# Design review: a nanobody against citrate lyase acyl carrier protein

The target is the citrate lyase acyl carrier protein of Phytoplasma. The site lies mainly along a helix near its C-terminus, with a neighbouring strand at its edge.

Target sequence: MINNNKSNPIIKRAFCGSLNSSDCLVTIEPNLADIIQIFIQSPFEKQFGEQMRTLTLKILKDNNVTSCKVLIQDQGALEIVLKSRILVALERSKS

Starting nanobody (VHH) sequence: DVQLVESGGGLVQPGGSLRLSCAASESIAGVDMMAWYRQGPGEQRELVAVILTKGRTLYADSVKGRFTISRDNAKNMVYLLMSNLRPEDTAVYYCNRDRKEPWGQGTQVTVSS

Co-folded model of the target and the binder:
Amino acid sequence: MINNNKSNPIIKRAFCGSLNSSDCLVTIEPNLADIIQIFIQSPFEKQFGEQMRTLTLKILKDNNVTSCKVLIQDQGALEIVLKSRILVALERSKS
Amino acid sequence: DVQLVESGGGLVQPGGSLRLSCAASESIAGVDMMAWYRQGPGEQRELVAVILTKGRTLYADSVKGRFTISRDNAKNMVYLLMSNLRPEDTAVYYCNRDRKEPWGQGTQVTVSS
């Protein structure tokens, strides 16, 4: 028997970042569906899209998010930049 | 505009430690991201450490396990404790909120035998 994990719901639309070179803009919002949906817009999507999606999903799951829509508008962000934008946007979405 | 003054740099031997300080001109208690960046000779400024309002920290792979970012909201300070320093850590170190102008003058860290 599997115990329910604590959920940490997204309450409102929030964002962090910019569309400047080497940055990304991350938007998180509530999802009426009970799933996580991740949308990626990047000139490097073929090369790094799966990696960005996997990273984003891991961050959301580690923070007990079970439902949201995430839009990532990437302009060449390094991993630490993407992680920081996701975490800040997530925190802003709970207030 | 928030002014940021970095200090604590210097010349240190490989394997040594330094603690950098960043004094902010305005309250940072409500600022949800503070960070340290560095710029080596001939290189672009790179993000090395981040601290969020709830104390969560992130590090670039090149410094993970050796650097520690912290903040003291009461003193309006951000710190970077650097240990086991390497010549590759030689750079001017900058503190910033979110890549926002103006940048401070930075503090030079030089790691050399």
């Amino acid at each position: 028997m599997i115990n329910n994990n604590k959920s940490n719901p997204i309450i409102k639309r929030a964002f962090c970042g910019s569309l400047n070179s080497s940055d990304c803009l991350v938007t998180i919002e509530p999802n009426l569906a009970d799933i996580i949906q991740i949308f990626i817009q990047s000139p490097f999507e073929k090369q790094f899209g799966e990696q960005m999606r996997t990273l984003t999903l891991k961050i959301l799951k580690d923070n007990n998010v079970t439902s949201c829509k995430v839009l990532i508008q990437d302009q060449g962000a390094l991993e630490i930049v993407l992680k920081s934008r996701i975490l800040v946007a997530l925190e802003r979405s709970k207030s | 505009d928030v002014q940021l003054v970095e200090s604590g740099g210097g010349l240190v031997q490989p394997g040594g430690s330094l603690r950098l300080s960043c004094a902010a001109s305005e309250s940072i208690a409500g600022v949800d991201m503070m960070a340290w960046y560095r710029q080596g000779p001939g290189e672009q400024r790179e993000l090395v450490a981040v601290i969020l309002t709830k104390g969560r920290t992130l590090y670039a792979d090149s410094v993970k396990g050796r650097f520690t970012i912290s903040r003291d909201n009461a003193k309006n300070m951000v710190y970077l404790l650097m240990s086991n320093l390497r010549p590759e850590d030689t750079a001017v170190y900058y503190c910033n909120r979110d890549r926002k102008e103006p940048w401070g003058q930075g503090t030079q860290v030089t790691v050399s035998s």

Residues are numbered sequentially along each chain, not by an antibody scheme. All structures and outcomes here are model predictions rather than experimental results.

The target helix presents a largely nonpolar surface formed by I80, V81, S84, L87 and V88, bordered by the charged K83, R85, E91 and R92. The starting binder covers this surface with M33 in CDR1, framework L47, and V50, L52 and L58 in CDR2. Around the border, binder D32, K54 and D98 form salt bridges with target R92, E91 and R85, respectively.

Each candidate is built on, and compared with, the best design so far, called the template.

## 1. Y59L

When Y59L is introduced into the template, predicted binding holds steady. This CDR2 residue only grazes target I80, whether it is tyrosine or leucine, so the ring and hydroxyl appear to add little to the interface. The starting design remains the template.

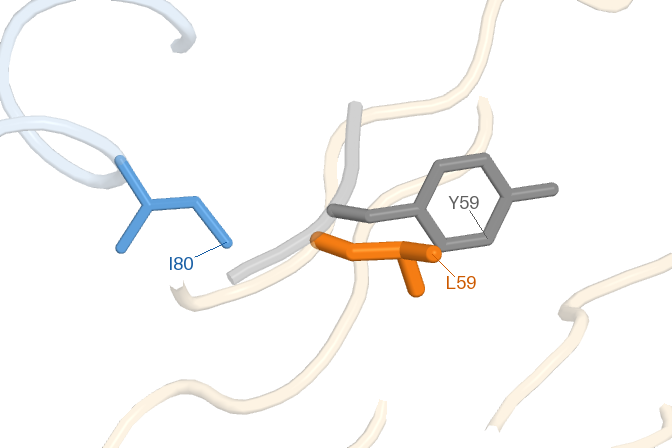
Y59L beside target I80, with the old side chain in gray, the new one in orange and the target residue in blue. Only one of the repeated predictions is pictured each time, with dashes for its possible hydrogen bonds; the text follows the consensus of the predictions, so the two can differ.

## 2. Y59K/D98Y

Due to Y59K/D98Y, the modelled interaction is severely undermined. The candidate has no reliable placement on the target. Tyrosine removes the CDR3 charge that pairs with target R85, while lysine brings a charge near the nonpolar target I80. Either could contribute, and neither is kept.

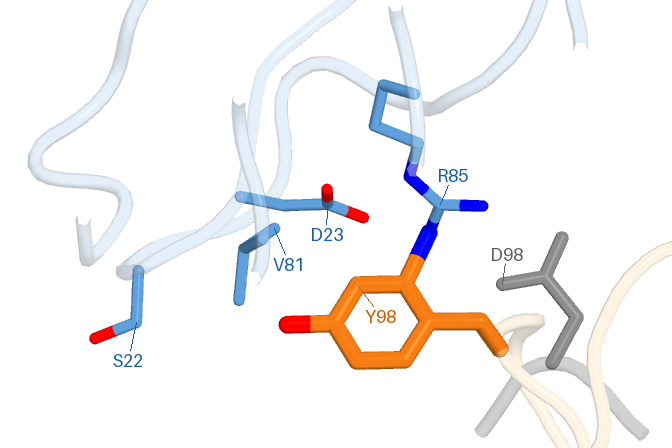
D98Y with target S22, D23, V81 and R85.

## 3. L58D/Y59L

The sequence containing L58D/Y59L is predicted to bind far more loosely, and its binding geometry is uncertain. Since Y59L alone is tolerated, L58D is the likely cause. Binder L58 rests against target K83, S84 and L87. Aspartate offers less nonpolar surface and is costly to bury, even with a lysine nearby.

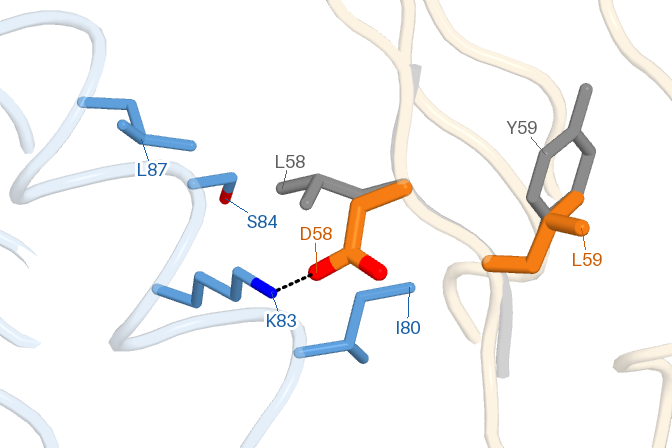
L58D/Y59L with target I80, K83, S84 and L87.

## 4. M33T/Y59P

M33T/Y59P is expected to weaken binding greatly, and no dependable complex emerges. In the template, M33 lies on target V88, which the shorter threonine may fail to reach. Proline at binder position 59 could also distort the strand beside L58. The two effects cannot be separated here.

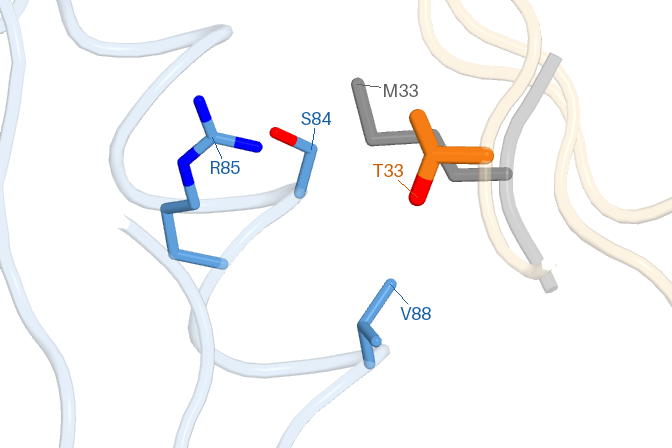
M33T with target S84, R85 and V88.

## 5. Y59I/D98N

When Y59I/D98N enters the template, predicted binding declines sharply, leaving the pose unresolved. Asparagine is about the size of aspartate but lacks its charge for target R85. With binder position 59 only brushing target I80, the lost salt bridge is a plausible explanation, although an effect of isoleucine is not excluded.

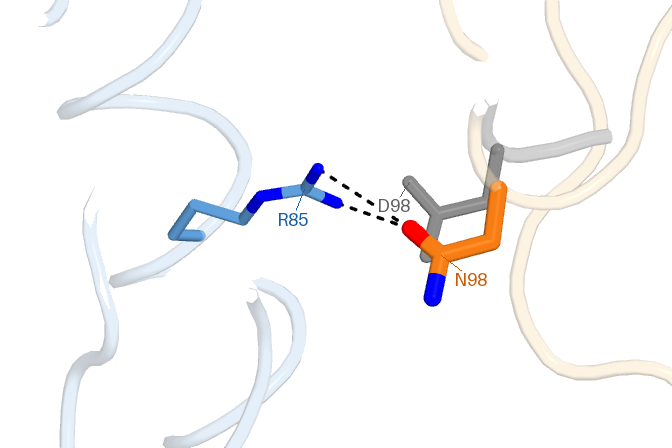
D98N with target R85.

## 6. Y59I/D98T

With Y59I/D98T, the computed interaction is heavily undermined, and the binder cannot be placed with confidence. Threonine can form hydrogen bonds but cannot replace the ion pair with target R85. This again suggests a need for acid at binder position 98, with the same reservation about Y59I.

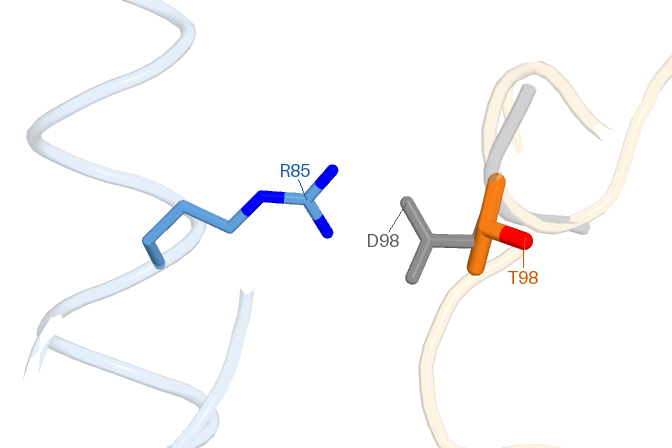
D98T with target R85.

## 7. D32P

The sequence containing D32P is predicted to bind more loosely. The CDR1 salt bridge to target R92 disappears, and proline makes only glancing contact with target V88, E91 and R92. Binder K54 also loses its salt bridge to target E91. Binder V50 gains packing against target I80 and binder T53 a hydrogen bond to E91, but these apparently do not compensate.

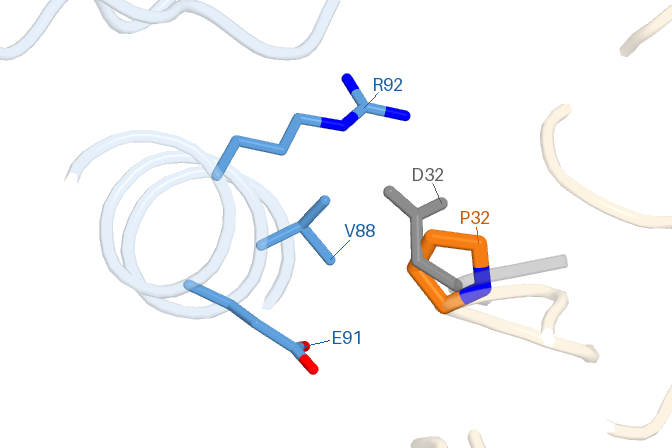
D32P with target V88, E91 and R92.

## 8. D32T/D98T

D32T/D98T is expected to weaken binding severely. Neutral threonines replace the acids that pair with target R92 and R85, and no trustworthy pose remains. Lost attraction to these arginines is a reasonable inference, though each mutation's share is unknown.

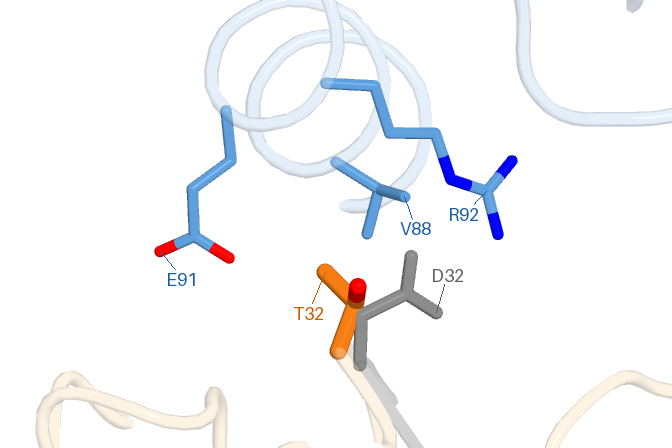
D32T with target V88, E91 and R92.

## 9. K54M/D98P

When K54M/D98P is introduced, predicted binding falls steeply, with no well-defined complex. Methionine might preserve the packing of binder K54 against target E91, but not its salt bridge. Proline removes the partner of target R85 and may also bend CDR3. The starting design is still the template.

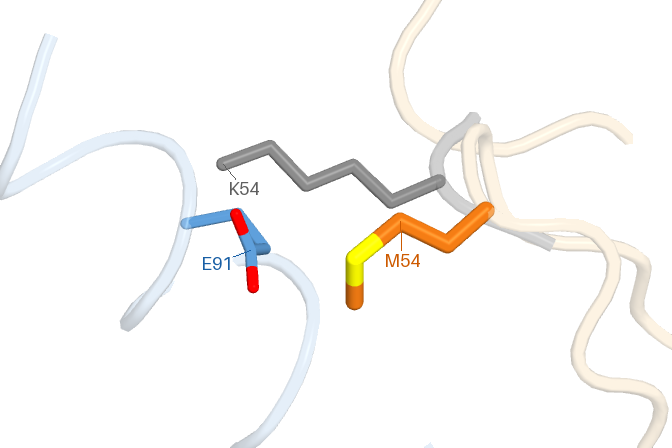
K54M with target E91.

## 10. D32E

Due to D32E, the modelled interaction is reinforced. Glutamate keeps the salt bridge with target R92 and now packs against that residue too, probably because its extra methylene gives more reach and surface. Elsewhere, binder V50 gains contact with target I80, while binder R56 gives up a hydrogen bond to target N63. This candidate becomes the template.

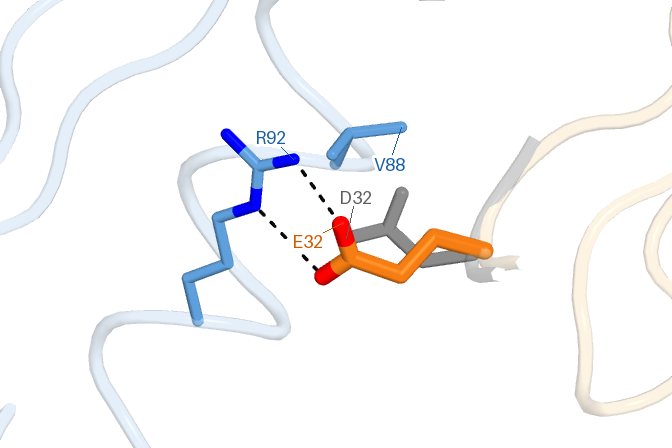
D32E with target V88 and R92.

## 11. L58V/D98Y

The sequence containing L58V/D98Y is predicted to bind much more loosely. Template L58 spans target I80, K83, S84 and L87, whereas the shorter valine reaches only I80 and K83. Binder Y98 lies against target V81 and R85, but the salt bridge is gone.

Binder E32 and K54 also lose packing on target R92 and E91, respectively. Binder M33 and L52 gain contact with target V88, and R56 recovers its hydrogen bond to target N63. These gains seem a poor exchange for leucine's reach and aspartate's charge.

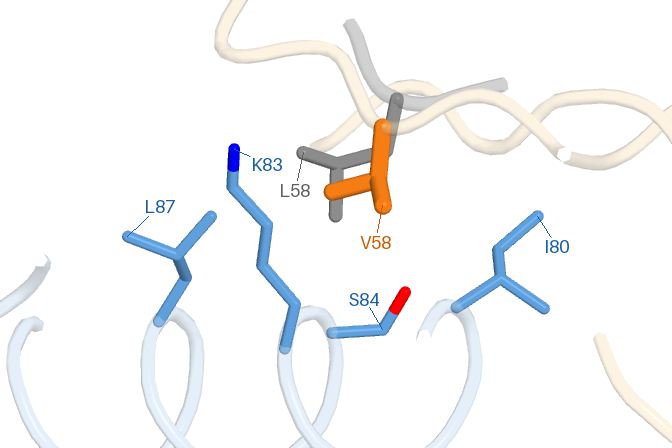
L58V with target I80, K83, S84 and L87.

## 12. E32P/D98N

E32P/D98N is expected to weaken binding drastically, and the candidate finds no convincing pose. The mutations remove the charges that pair with target R92 and R85, along with the long side chain that lies against R92. Proline at binder position 32 is already unfavourable in candidate 7, and neutralising position 98 may compound the loss.

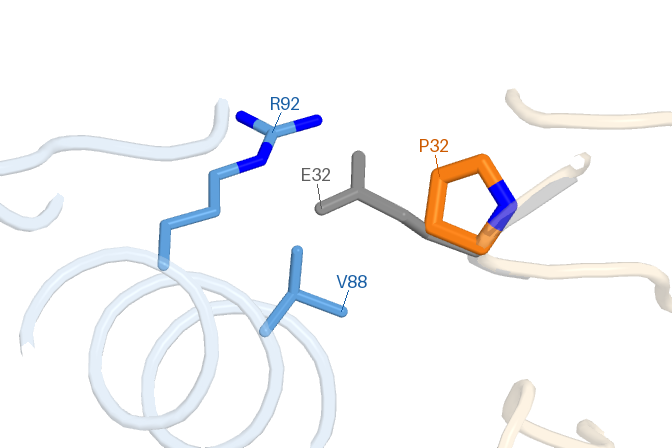
E32P laid onto the earlier design's pose, with target V88 and R92.

## 13. E32V/V50N

When E32V/V50N is introduced into the template, predicted binding drops sharply, and the binder's placement becomes unreliable. Valine cannot form the salt bridge to target R92, while asparagine puts a polar amide where binder V50 meets target I80. Both charge pairing and hydrophobic packing may suffer.

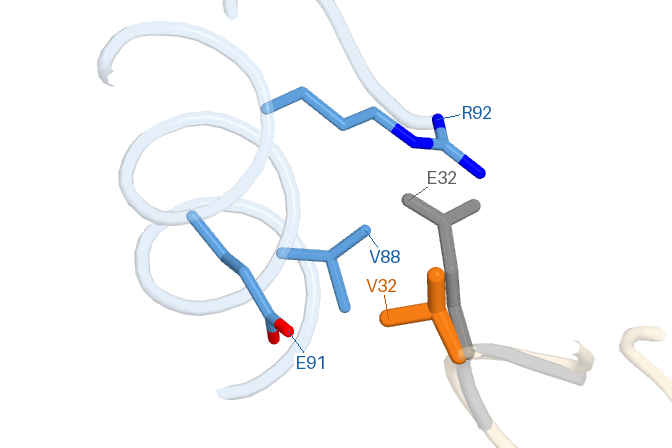
E32V with target V88, E91 and R92.

## 14. D98E/R99D

Due to D98E/R99D, the computed interaction is strengthened. Binder position 98 switches its salt bridge from target R85 to R92, which binder E32 also engages. Binder R99, which hydrogen-bonds to the backbone of target S22 in the starting design, has no persistent contact in this template. Its replacement, D99, sits near the like-charged target D23.

Binder M33 gains packing on target S84 and V88, while K54 loses packing on target E91. The new pairing and packing may outweigh any repulsion, but neither mutation can be credited alone. Both join D32E in the template.

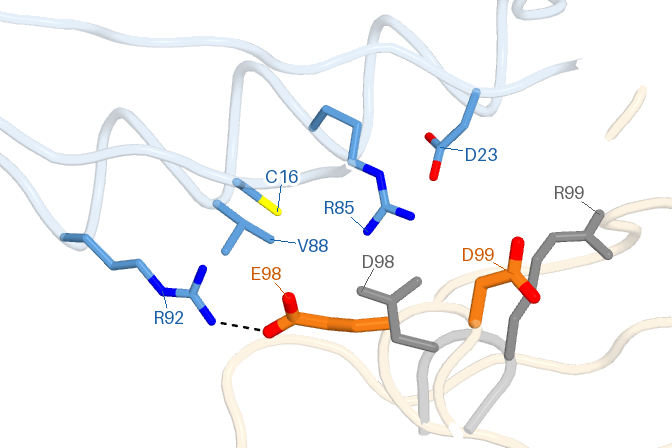
D98E/R99D with target C16, D23, R85, V88 and R92.

## 15. E98R/D99S

The sequence containing E98R/D99S is predicted to bind far more loosely, with no credible bound arrangement. Serine removes the negative charge near target D23, but arginine turns a partner of target R92 into a like charge. That reversal is the more plausible cause, although it is not tested alone.

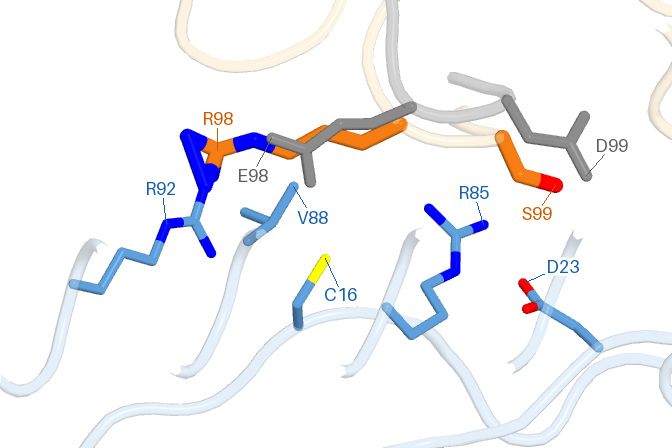
E98R/D99S with target C16, D23, R85, V88 and R92.

## 16. M33F/L58Q

M33F/L58Q is expected to weaken binding greatly, and the new contacts cannot be established. A rigid phenyl ring may crowd target S84 and V88, where the flexible binder M33 fits. Glutamine brings a polar group to the patch that binder L58 covers, including target I80 and L87. Either could disrupt the fit along the helix.

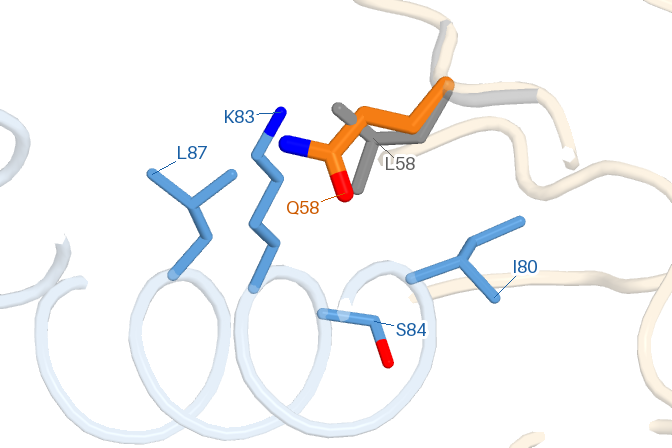
L58Q laid onto the earlier design's pose, with target I80, K83, S84 and L87.

## 17. L52M/R56T

When L52M/R56T is introduced into the template, predicted binding improves. In CDR2, L52 contacts target L87, whereas M52 extends across L87 and V88. Binder R56 also rests on L87, which the smaller T56 only skims. Methionine's reach may help, as may removing a positive charge facing a helix rich in basic residues, but their contributions are not separated. Both mutations are carried forward.

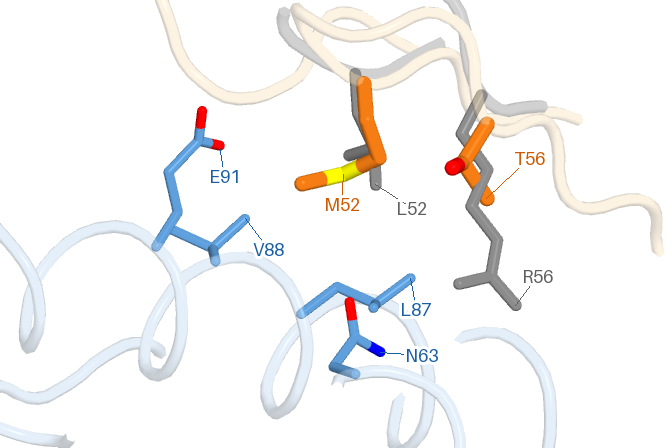
L52M/R56T with target N63, L87, V88 and E91.

## 18. G30S/K100L

With G30S/K100L, the modelled interaction is essentially undisturbed. CDR1 position 30 makes no lasting target contact as glycine or serine. In CDR3, leucine removes a positive charge near target R92 and forms no stable contact of its own. The contacts do not explain why relieving that like charge brings no gain. The template is unchanged.

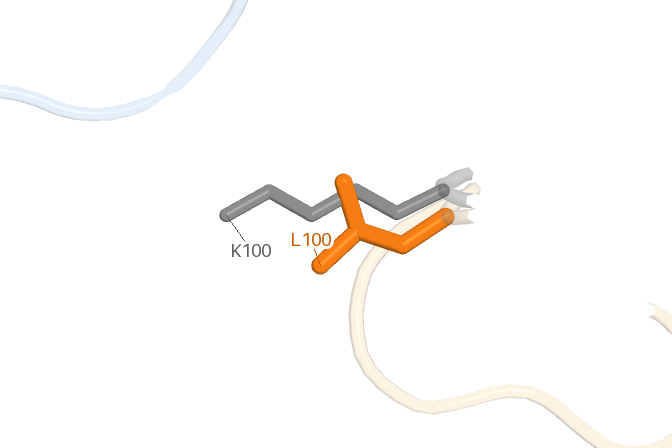
K100L, with no target residue close enough to be drawn.

## The resulting design

The best design overall is candidate 17, which carries D32E/L52M/R56T/D98E/R99D. It is predicted to bind far better than the starting nanobody, and its interface is modelled with confidence.

Final sequence: DVQLVESGGGLVQPGGSLRLSCAASESIAGVEMMAWYRQGPGEQRELVAVIMTKGTTLYADSVKGRFTISRDNAKNMVYLLMSNLRPEDTAVYYCNREDKEPWGQGTQVTVSS

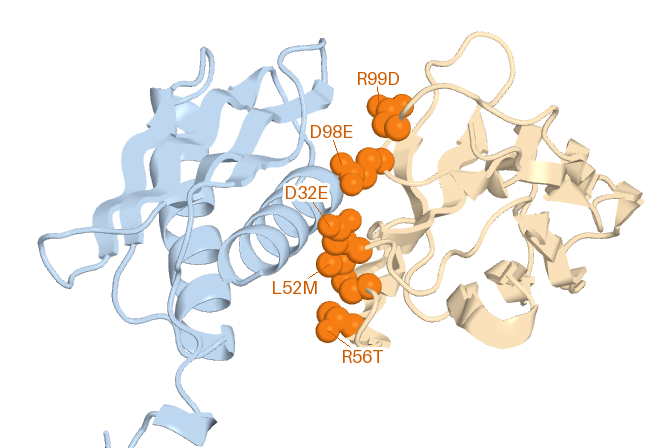
The whole final complex, with the target in pale blue, the binder in pale orange and the side chains that differ from the start as orange spheres.

## What this target wants from a binder

The predictions favour aliphatic side chains along the target helix. Binder L47 and V50 cover the end around target I80, L58 stretches from I80 to L87, and M33 and M52 meet at V88. Leucine is the best-supported choice at binder position 58. The evidence against aspartate there is the clearest, while valine and glutamine appear only alongside other suspect mutations. M52 is favoured in combination with the small, neutral T56.

They also favour acids at binder positions 32 and 98, both of which finally pair with target R92. Glutamate outperforms aspartate at 32 in a direct comparison, whereas E98 is supported only together with D99. Every candidate lacking an acid at 98 fares far worse, although each carries a second mutation. Binder positions 30, 59 and 100 look more permissive, accepting serine, leucine and leucine, respectively.

On these predictions, the changes to avoid are neutralising either acid, reversing the charge at 98, and shortening L58 or making it polar. Paired mutations also argue, less directly, against polar residues at binder positions 33 and 50 and a bulky ring at 33.